Editing a minibinder against a BolA family regulator

The target is a BolA family transcriptional regulator from Alphaproteobacteria: MKRKLKIEKIINENINCKLLEVLDVSESHRGHQGFKEGVETHFKILIVSDDFEDVSRLGRQKHLNNLLAKEFKVDLHSVTYQLFTTKEQK

The starting design is a minibinder of 91 residues: MSELDKILEELYKAAYEGDVKAAEEAMDKLKELFKDDPDVELSIEPDEEDDSGIILLTAKIDGELEEFLIYPGRPEMNMPEFVDLLKKRAQ

A model of the two together, with the target as the first chain:
């Protein structure tokens, strides 16, 4: 299974997403630490979910990283997140 | 080595060591370096819940917010993206 699809599955199983966008940005990180030819190593992830109500911005990031911990153990190098409630997005 | 490069190395080292106070000091220097660019806003939030040394670096550039969670011992995870963002803006 491509890592993008695995990430989407993990997030959808654990977070009630109003919006989920998972973008493989590995090619734009060619030459950076962690880049591997033919591997999905770098992602940008946008989530809109009211599950983030009353969770600090830092706490949201930690939660997402914990959900993806197994992928980071293999060769997922970096994820940058945009994590909002519906009120925060608008 | 440029002033920006020196400060970013200082930040990287502090982040690696989990030295939150040193990381905050380096961020203050970055804010000063970019003070004349009104479309650059930088901030740092330490993780205070478990005294972990984890920090969240935030850059709002041209109205676009990006956040970078940095763990002690693993700054290479997201720090390069933060560094590239600032170097690109400074060019």
């Amino acid at each position: 299974m491509k890592r993008k699809l695995k990430i989407e599955k993990i997030i959808n199983e654990n977070i009630n997403c109003k919006l989920l966008e998972v973008l493989d940005v590995s090619e734009s990180h060619r030459g950076h630490q962690g880049f591997k030819e033919g591997v999905e190593t770098h992602f940008k992830i946008l989530i809109v979910s009211d599950d983030f109500e009353d969770v600090s911005r830092l706490g949201r990031q930690k939660h997402l990283n914990n959900l993806l911990a197994k992928e980071f153990k293999v060769d997922l190098h970096s994820v940058t997140y945009q994590l909002f409630t519906t009120k925060e997005q608008k | 080595m440029s002033e920006l490069d020196k400060i970013l190395e200082e930040l990287y080292k502090a982040a690696y060591e989990g030295d939150v106070k040193a990381a905050e000091e380096a961020m203050d220097k970055l804010k000063e370096l970019f003070k004349d660019d009104p479309d650059v806003e930088l901030s740092i939030e330490p993780d205070e819940e478990d005294d972990s040394g984890i920090i969240l670096l935030t850059a709002k550039i041209d109205g676009e917010l990006e956040e970078f969670l940095i763990y002690p011992g693993r700054p290479e995870m997201n720090m390069p993206e933060f560094v590239d963002l600032l170097k690109k803006r400074a060019q």

The site spans a target helix carrying R57, L58, Q61, K62 and N65, a strand running from S78 to F84, and a neighbouring patch formed by H29, H32, Q33 and H77. The binder's strands lie against the helix and strand, while its third helix reaches the patch. All structures and binding effects described here come from computer models, not from measurements.

Each trial edits the best design so far, called the parent. Residues belong to the binder unless marked as the target's.

1. The first trial combines L69S and D84L. L69, in the third strand, rests against target L58, Q61 and K62, while D84, in the third helix, hydrogen bonds to target H32. The variant is predicted to bind about as well as the parent, which is kept. S69 forms hydrogen bonds with target Q61 and N65, and L84 lies against target H32. One position trades packing for polar bonds and the other does the reverse, so the effects may cancel.

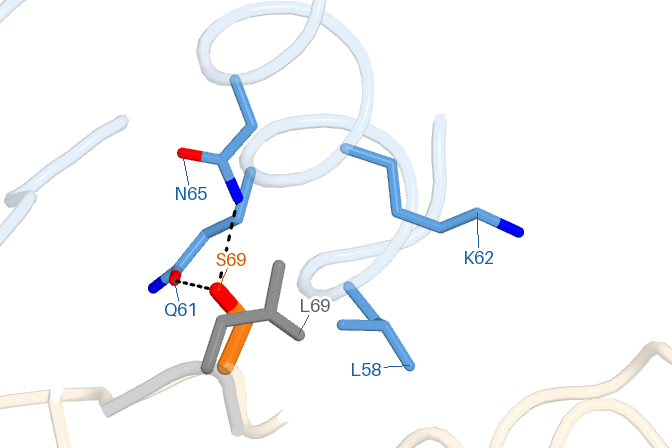
L69S beside target L58, Q61, K62 and N65, with the old side chain gray, the new one orange and target residues blue. Dashes in these pictures mark polar contacts in a single prediction; a bond that most other predictions lack is treated as absent in the text.

2. E76D and M77Q alter neighbours in the third helix. E76 contacts target Q33 and H77, with a backbone hydrogen bond to the latter. M77 leans on target F72 and bonds through its backbone to target S78. This design is predicted to bind far better and becomes the parent. Both backbone bonds survive, and Q77 gives up target F72 for a hydrogen bond to the backbone of target H77. That bond may anchor the helix, although the shorter acid at 76 could also contribute.

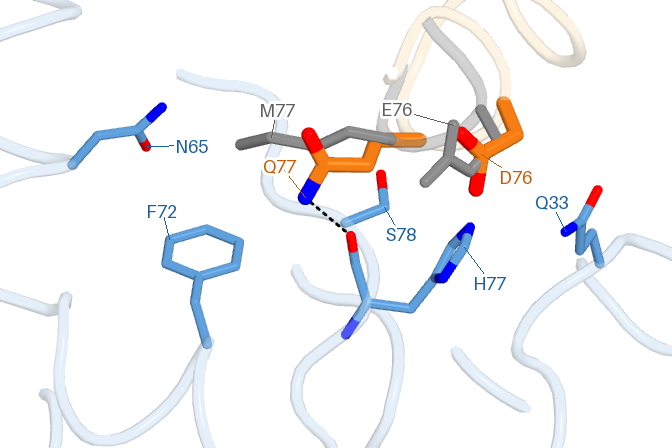
E76D and M77Q with target Q33, F72, H77 and S78.

3. Next come E67H and R74E. E67, in the third strand, forms a salt bridge with target R57 and a hydrogen bond with target Q61, while loop residue R74 grazes target H77. Predicted binding is far worse. H67 makes only faint contacts, E74 makes no lasting ones, and Q77 loses its hydrogen bonds to the target. Removing the acid beside target R57 is a likely cause, though the charge reversal at 74 may share the blame.

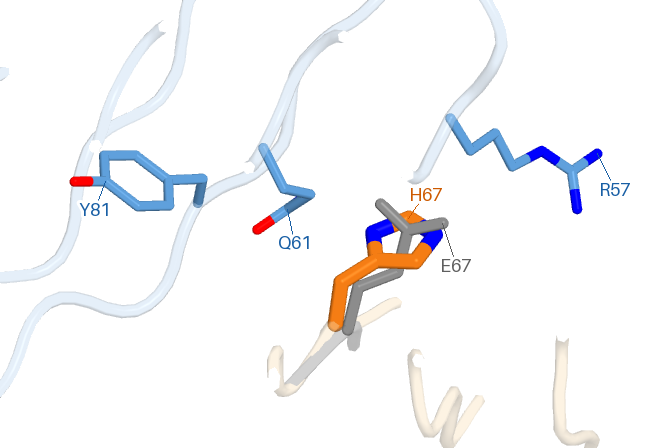
E67H with target R57, Q61 and Y81.

4. L33I changes a second-helix residue with no steady target contact. E81D shortens a third-helix residue that hydrogen bonds to target H29 and forms a salt bridge with target K44. The pair is predicted to bind better, and both edits are carried forward. D81 loses the salt bridge but keeps the hydrogen bond and now nestles against target H29. Since I33 stays out of the interface, this closer fit is the likelier explanation, but neither edit is tested alone.

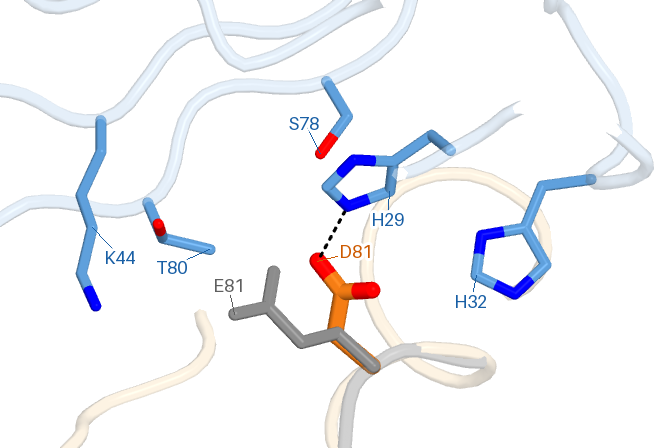
E81D with target H29, H32 and K44.

5. E45P and L56R fall in the first and second strands. Both original residues touch target L58, and L56 also meets target R57 and Q61. The variant is predicted to bind far worse, and it cannot be placed reliably on the target. Proline may disrupt the strand, and arginine would bring a positive charge close to target R57.

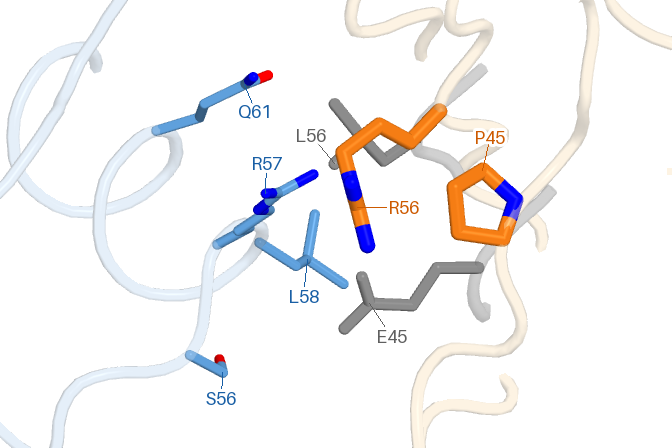
E45P and L56R with target R57, L58 and Q61.

6. Q77N and N78S shorten adjacent polar side chains. Q77 bonds to the backbone of target H77, and both residues bond to target S78. The prediction is for far worse binding. The replacements only brush the target, and D76 loses its backbone bond too. The shorter side chains probably cannot reach their partners.

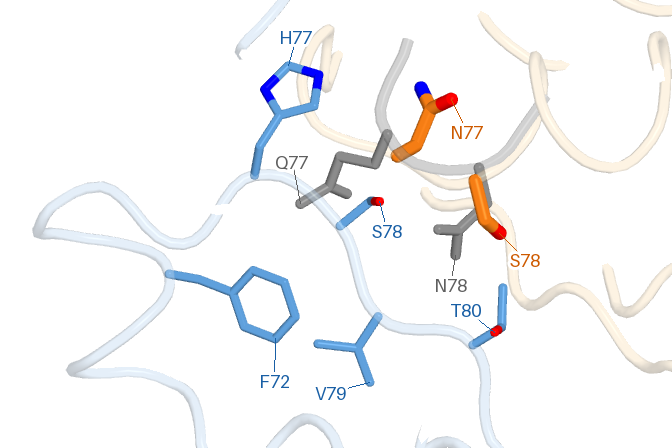
Q77N and N78S with target H77, S78, V79 and T80.

7. This trial pairs D47S with I55V. Loop residue D47 touches target L58 and forms a salt bridge with target K62, while I55, in the second strand, skims target L58. The design is predicted to bind worse. V55 remains peripheral, and S47 replaces the salt bridge with a hydrogen bond. A neutral partner may suit the lysine less well, even though D50 now pairs with it.

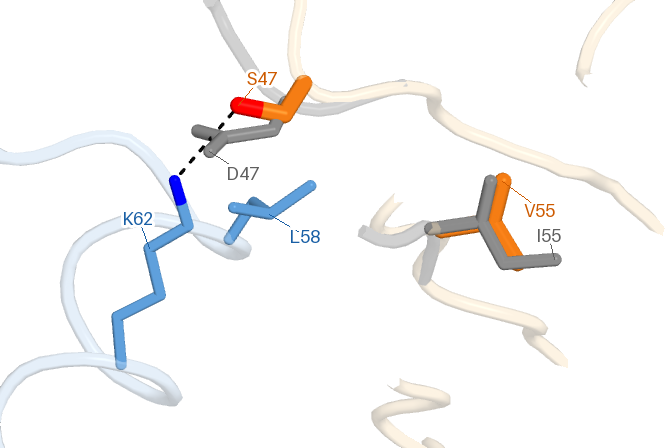
D47S and I55V with target L58 and K62.

8. D76S is tried with Q77N. D76 sits against target Q33, and the two parent residues between them hydrogen bond to target H77 and S78. Binding is predicted to be far worse, with no dependable arrangement of the complex. Asparagine may again be too short at 77, but the effect of serine cannot be separated out.

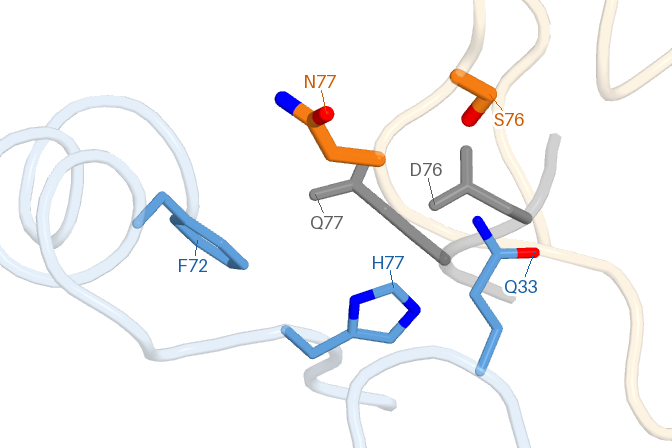
D76S and Q77N laid onto the parent's pose, with target Q33, F72 and H77.

9. E67Q and D76L each remove a negative charge. E67 pairs with target R57 and bonds to target Q61, and D76 engages target Q33 and H77. The result is predicted to bind far worse. Both new residues make only glancing contact. Glutamine has nearly the shape of glutamate but cannot form a salt bridge, which suggests that charge matters at 67, although the lost backbone bond at 76 may matter too.

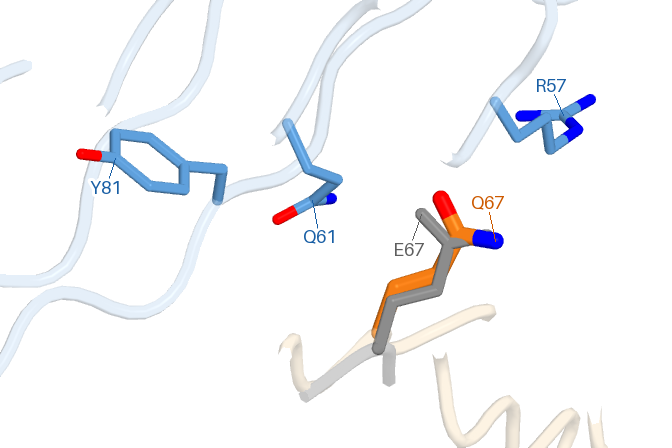
E67Q with target R57, Q61 and Y81.

10. I54Q and D81N introduce two amides. Loop residue I54 lightly touches target L58 and K62, and D81 bonds to target H29. This variant is predicted to bind far worse. Its position on the target is uncertain, so no contacts are available to explain the loss.

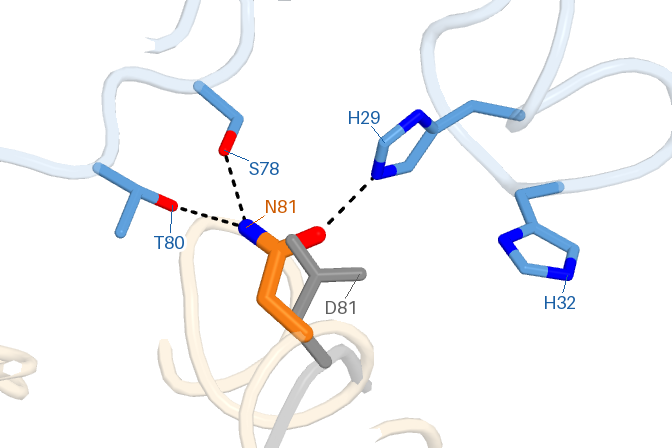
D81N with target H29, H32, S78 and T80.

11. I54E and Y71D put acids in two loops. I54 lies at the edge of target L58 and K62, and Y71 at the edge of target K62 and N65. Far worse binding is predicted, and no trustworthy model of the complex emerges. The parent's slight contacts do not account for this. The large side chains may instead support the binder's own structure.

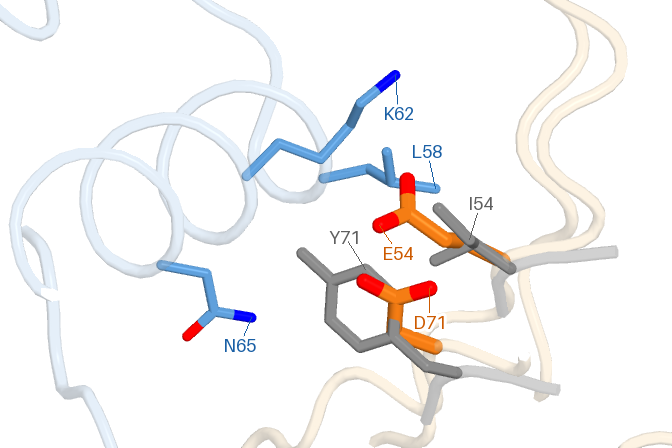
I54E and Y71D with target L58, K62 and N65.

12. P46V accompanies D81L. P46, in the first strand, scarcely reaches target L58, whereas D81 both touches and hydrogen bonds to target H29. Predicted binding is essentially unchanged, and the parent stays. V46 remains marginal, and L81 rests on target H29 without a hydrogen bond. Close contact with this histidine may therefore count for more than charge.

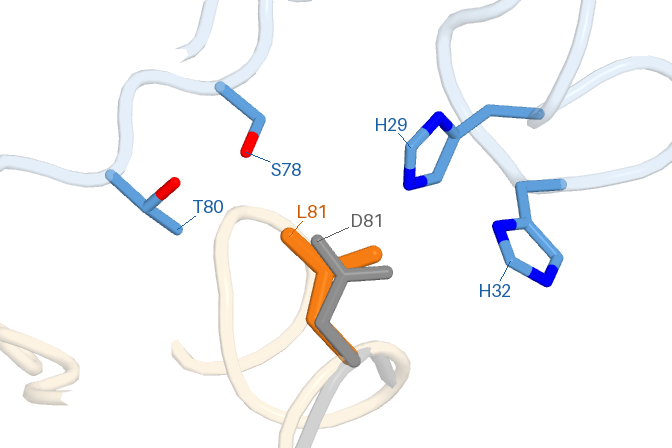
D81L with target H29, H32, S78 and T80.

13. Y71W and N78R enlarge two side chains. Y71 grazes target K62 and N65, and N78 hydrogen bonds to target S78. The design is predicted to bind far worse. W71 settles against target K62 and R78 against target T80, but the bond to target S78 disappears, as do the contacts of L65 with target Q82 and F84. The added bulk may push the binder's third strand out of place.

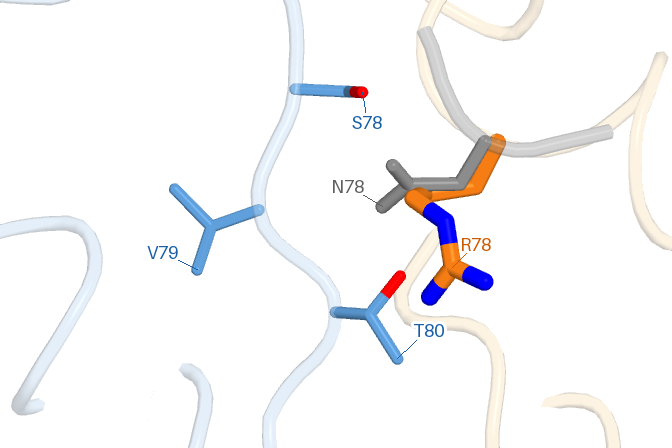
N78R with target S78, V79 and T80.

14. L65A and L69F both lie in the third strand. L65 touches target F84 and makes a backbone hydrogen bond to target Q82, while L69 rests on target L58, Q61 and K62. With these edits the binder is predicted to bind far worse. F69 keeps the same neighbours, but A65 retains only a faint contact with target Q82. Trimming position 65 seems the likelier cause, though the ring at 69 may also fit poorly.

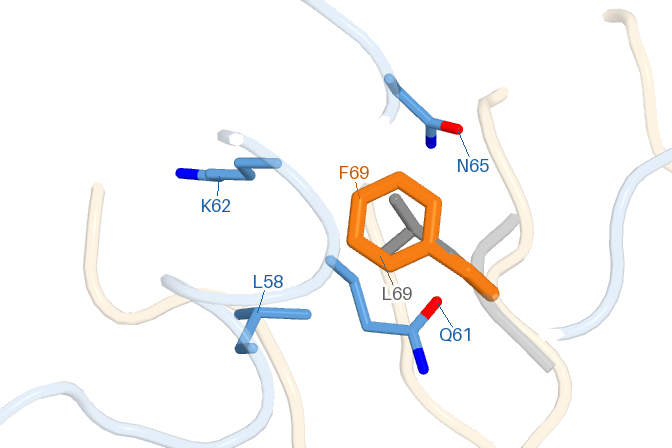
L69F with target L58, Q61, K62 and N65.

15. D76N and D81H replace two acids of the third helix. D76 contacts target Q33 and H77, and D81 contacts target H29. Modelled binding is far worse. N76 loses steady contact, H81 hardly reaches target H29, and both Q77 and N78 lose their bonds to target S78. Such widespread losses suggest that the whole helix shifts.

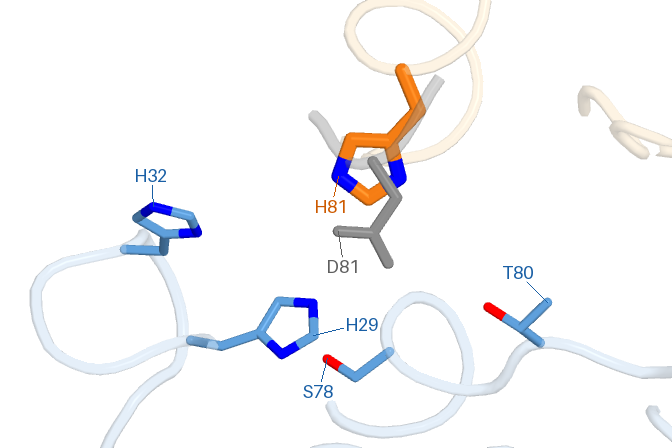
D81H with target H29, H32, S78 and T80.

16. F68N and L69V change neighbours in the third strand. F68 lies against target T80, and L69 against target L58, Q61 and K62. The variant is predicted to bind far worse. N68 makes little contact, V69 engages only target Q61, and E67 loses its hydrogen bond to that residue. New contacts made by I54, E66 and Y71 apparently cannot make up for the lost packing.

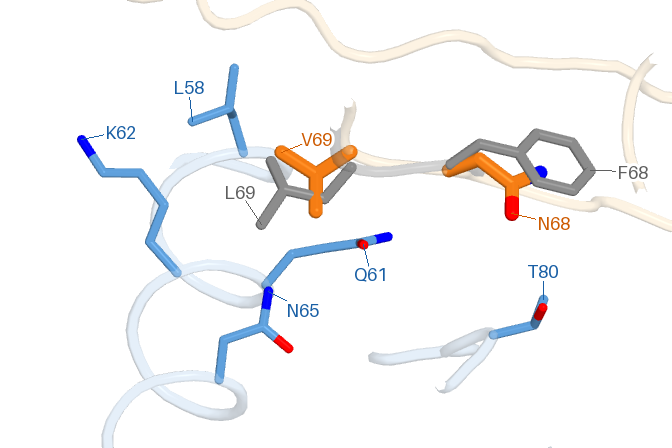
F68N and L69V with target L58, Q61, K62 and T80.

17. L65Y is combined with Q77M, which restores the starting methionine. L65 meets target Q82 and F84, and Q77 bonds to target H77 and S78. This combination is predicted to bind worse. Y65 keeps its backbone bond but swaps target F84 for target R57. M77 returns to target F72 and lacks the bond to the backbone of target H77. The result fits a preference for glutamine at 77, without isolating it.

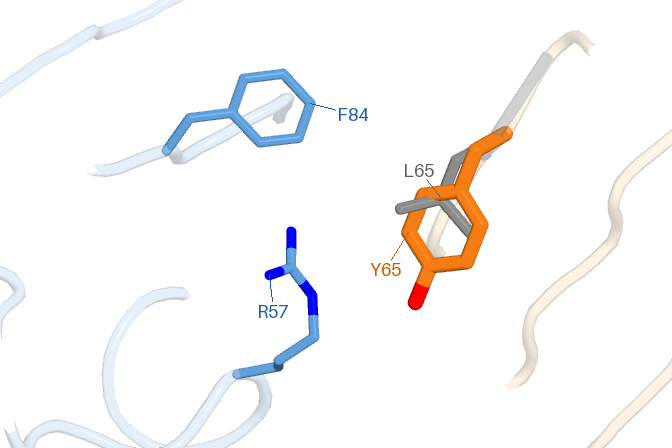
L65Y with target R57 and F84.

18. E45M and N78Y replace a residue that touches target L58 and one that bonds to target S78, respectively. Binding is expected to be far worse. M45 keeps its contact, while Y78 spreads across target S78, V79 and T80 and bonds to the backbone of target V79. However, D76 and Q77 lose the hydrogen bonds made by their own backbones, so the ring probably gains its contacts by displacing its neighbours.

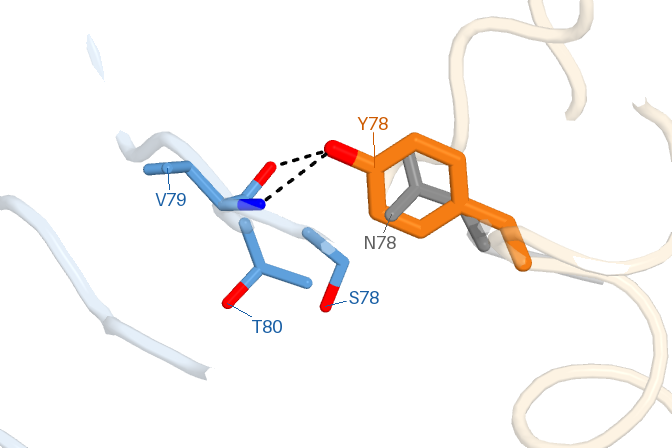
N78Y with target S78, V79 and T80.

19. E49M is paired with D76N. Loop residue E49 just reaches target K62, while D76 touches target Q33 and bonds through its backbone to target H77. The design is predicted to bind far worse and has no reliable placement on the target. As in trial 15, losing the acid at 76 may be responsible, though another edit is again present.

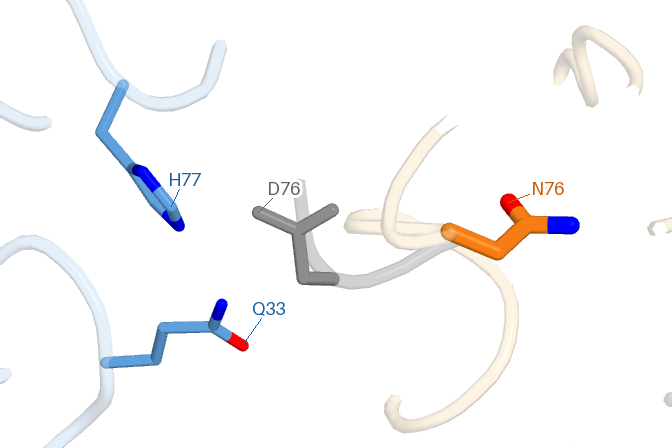
D76N with target Q33 and H77.

The best design is the parent established in trial 4. It carries L33I, E76D, M77Q and E81D, has a confidently modelled interface, and is predicted to bind far better than the start.

Its sequence is: MSELDKILEELYKAAYEGDVKAAEEAMDKLKEIFKDDPDVELSIEPDEEDDSGIILLTAKIDGELEEFLIYPGRPDQNMPDFVDLLKKRAQ

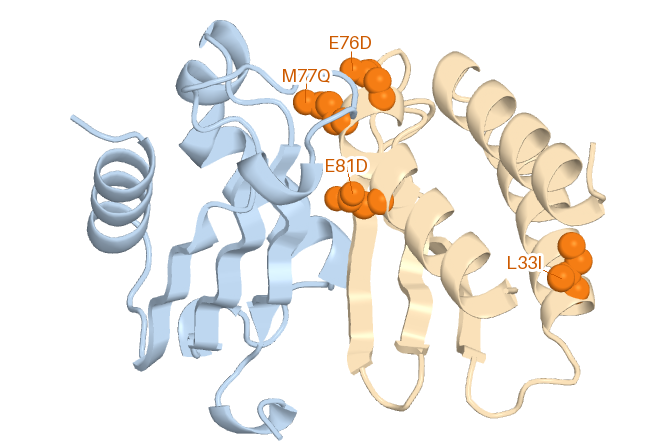
The final complex, with the target pale blue, the binder pale orange and side chains that differ from the start as orange spheres.

Against the target helix, the predictions favor hydrophobic packing flanked by acids. L56 and L69 cover target L58 and Q61, while E67 pairs with target R57 and D47 with target K62. Along the target strand, they favor leucine at 65 and phenylalanine at 68. In the binder's third helix, they favor polar side chains of the appropriate length: aspartate at 76, glutamine at 77 and asparagine at 78, which together hydrogen bond to target H77 and S78. Position 81 appears to need a close fit to target H29, which aspartate or leucine can supply, and position 69 may accept a hydrogen-bonding serine.

Because the edits come in pairs, these preferences are inferences. On that footing, the predictions argue against removing the acids at 47, 67 and 76, shrinking 65, 68 or 77, and placing bulk at 78. They also discourage proline at 45, arginine at 56 and polar replacements for I54. Extra contacts appear to be of little use when they cost the backbone hydrogen bonds along the target strand.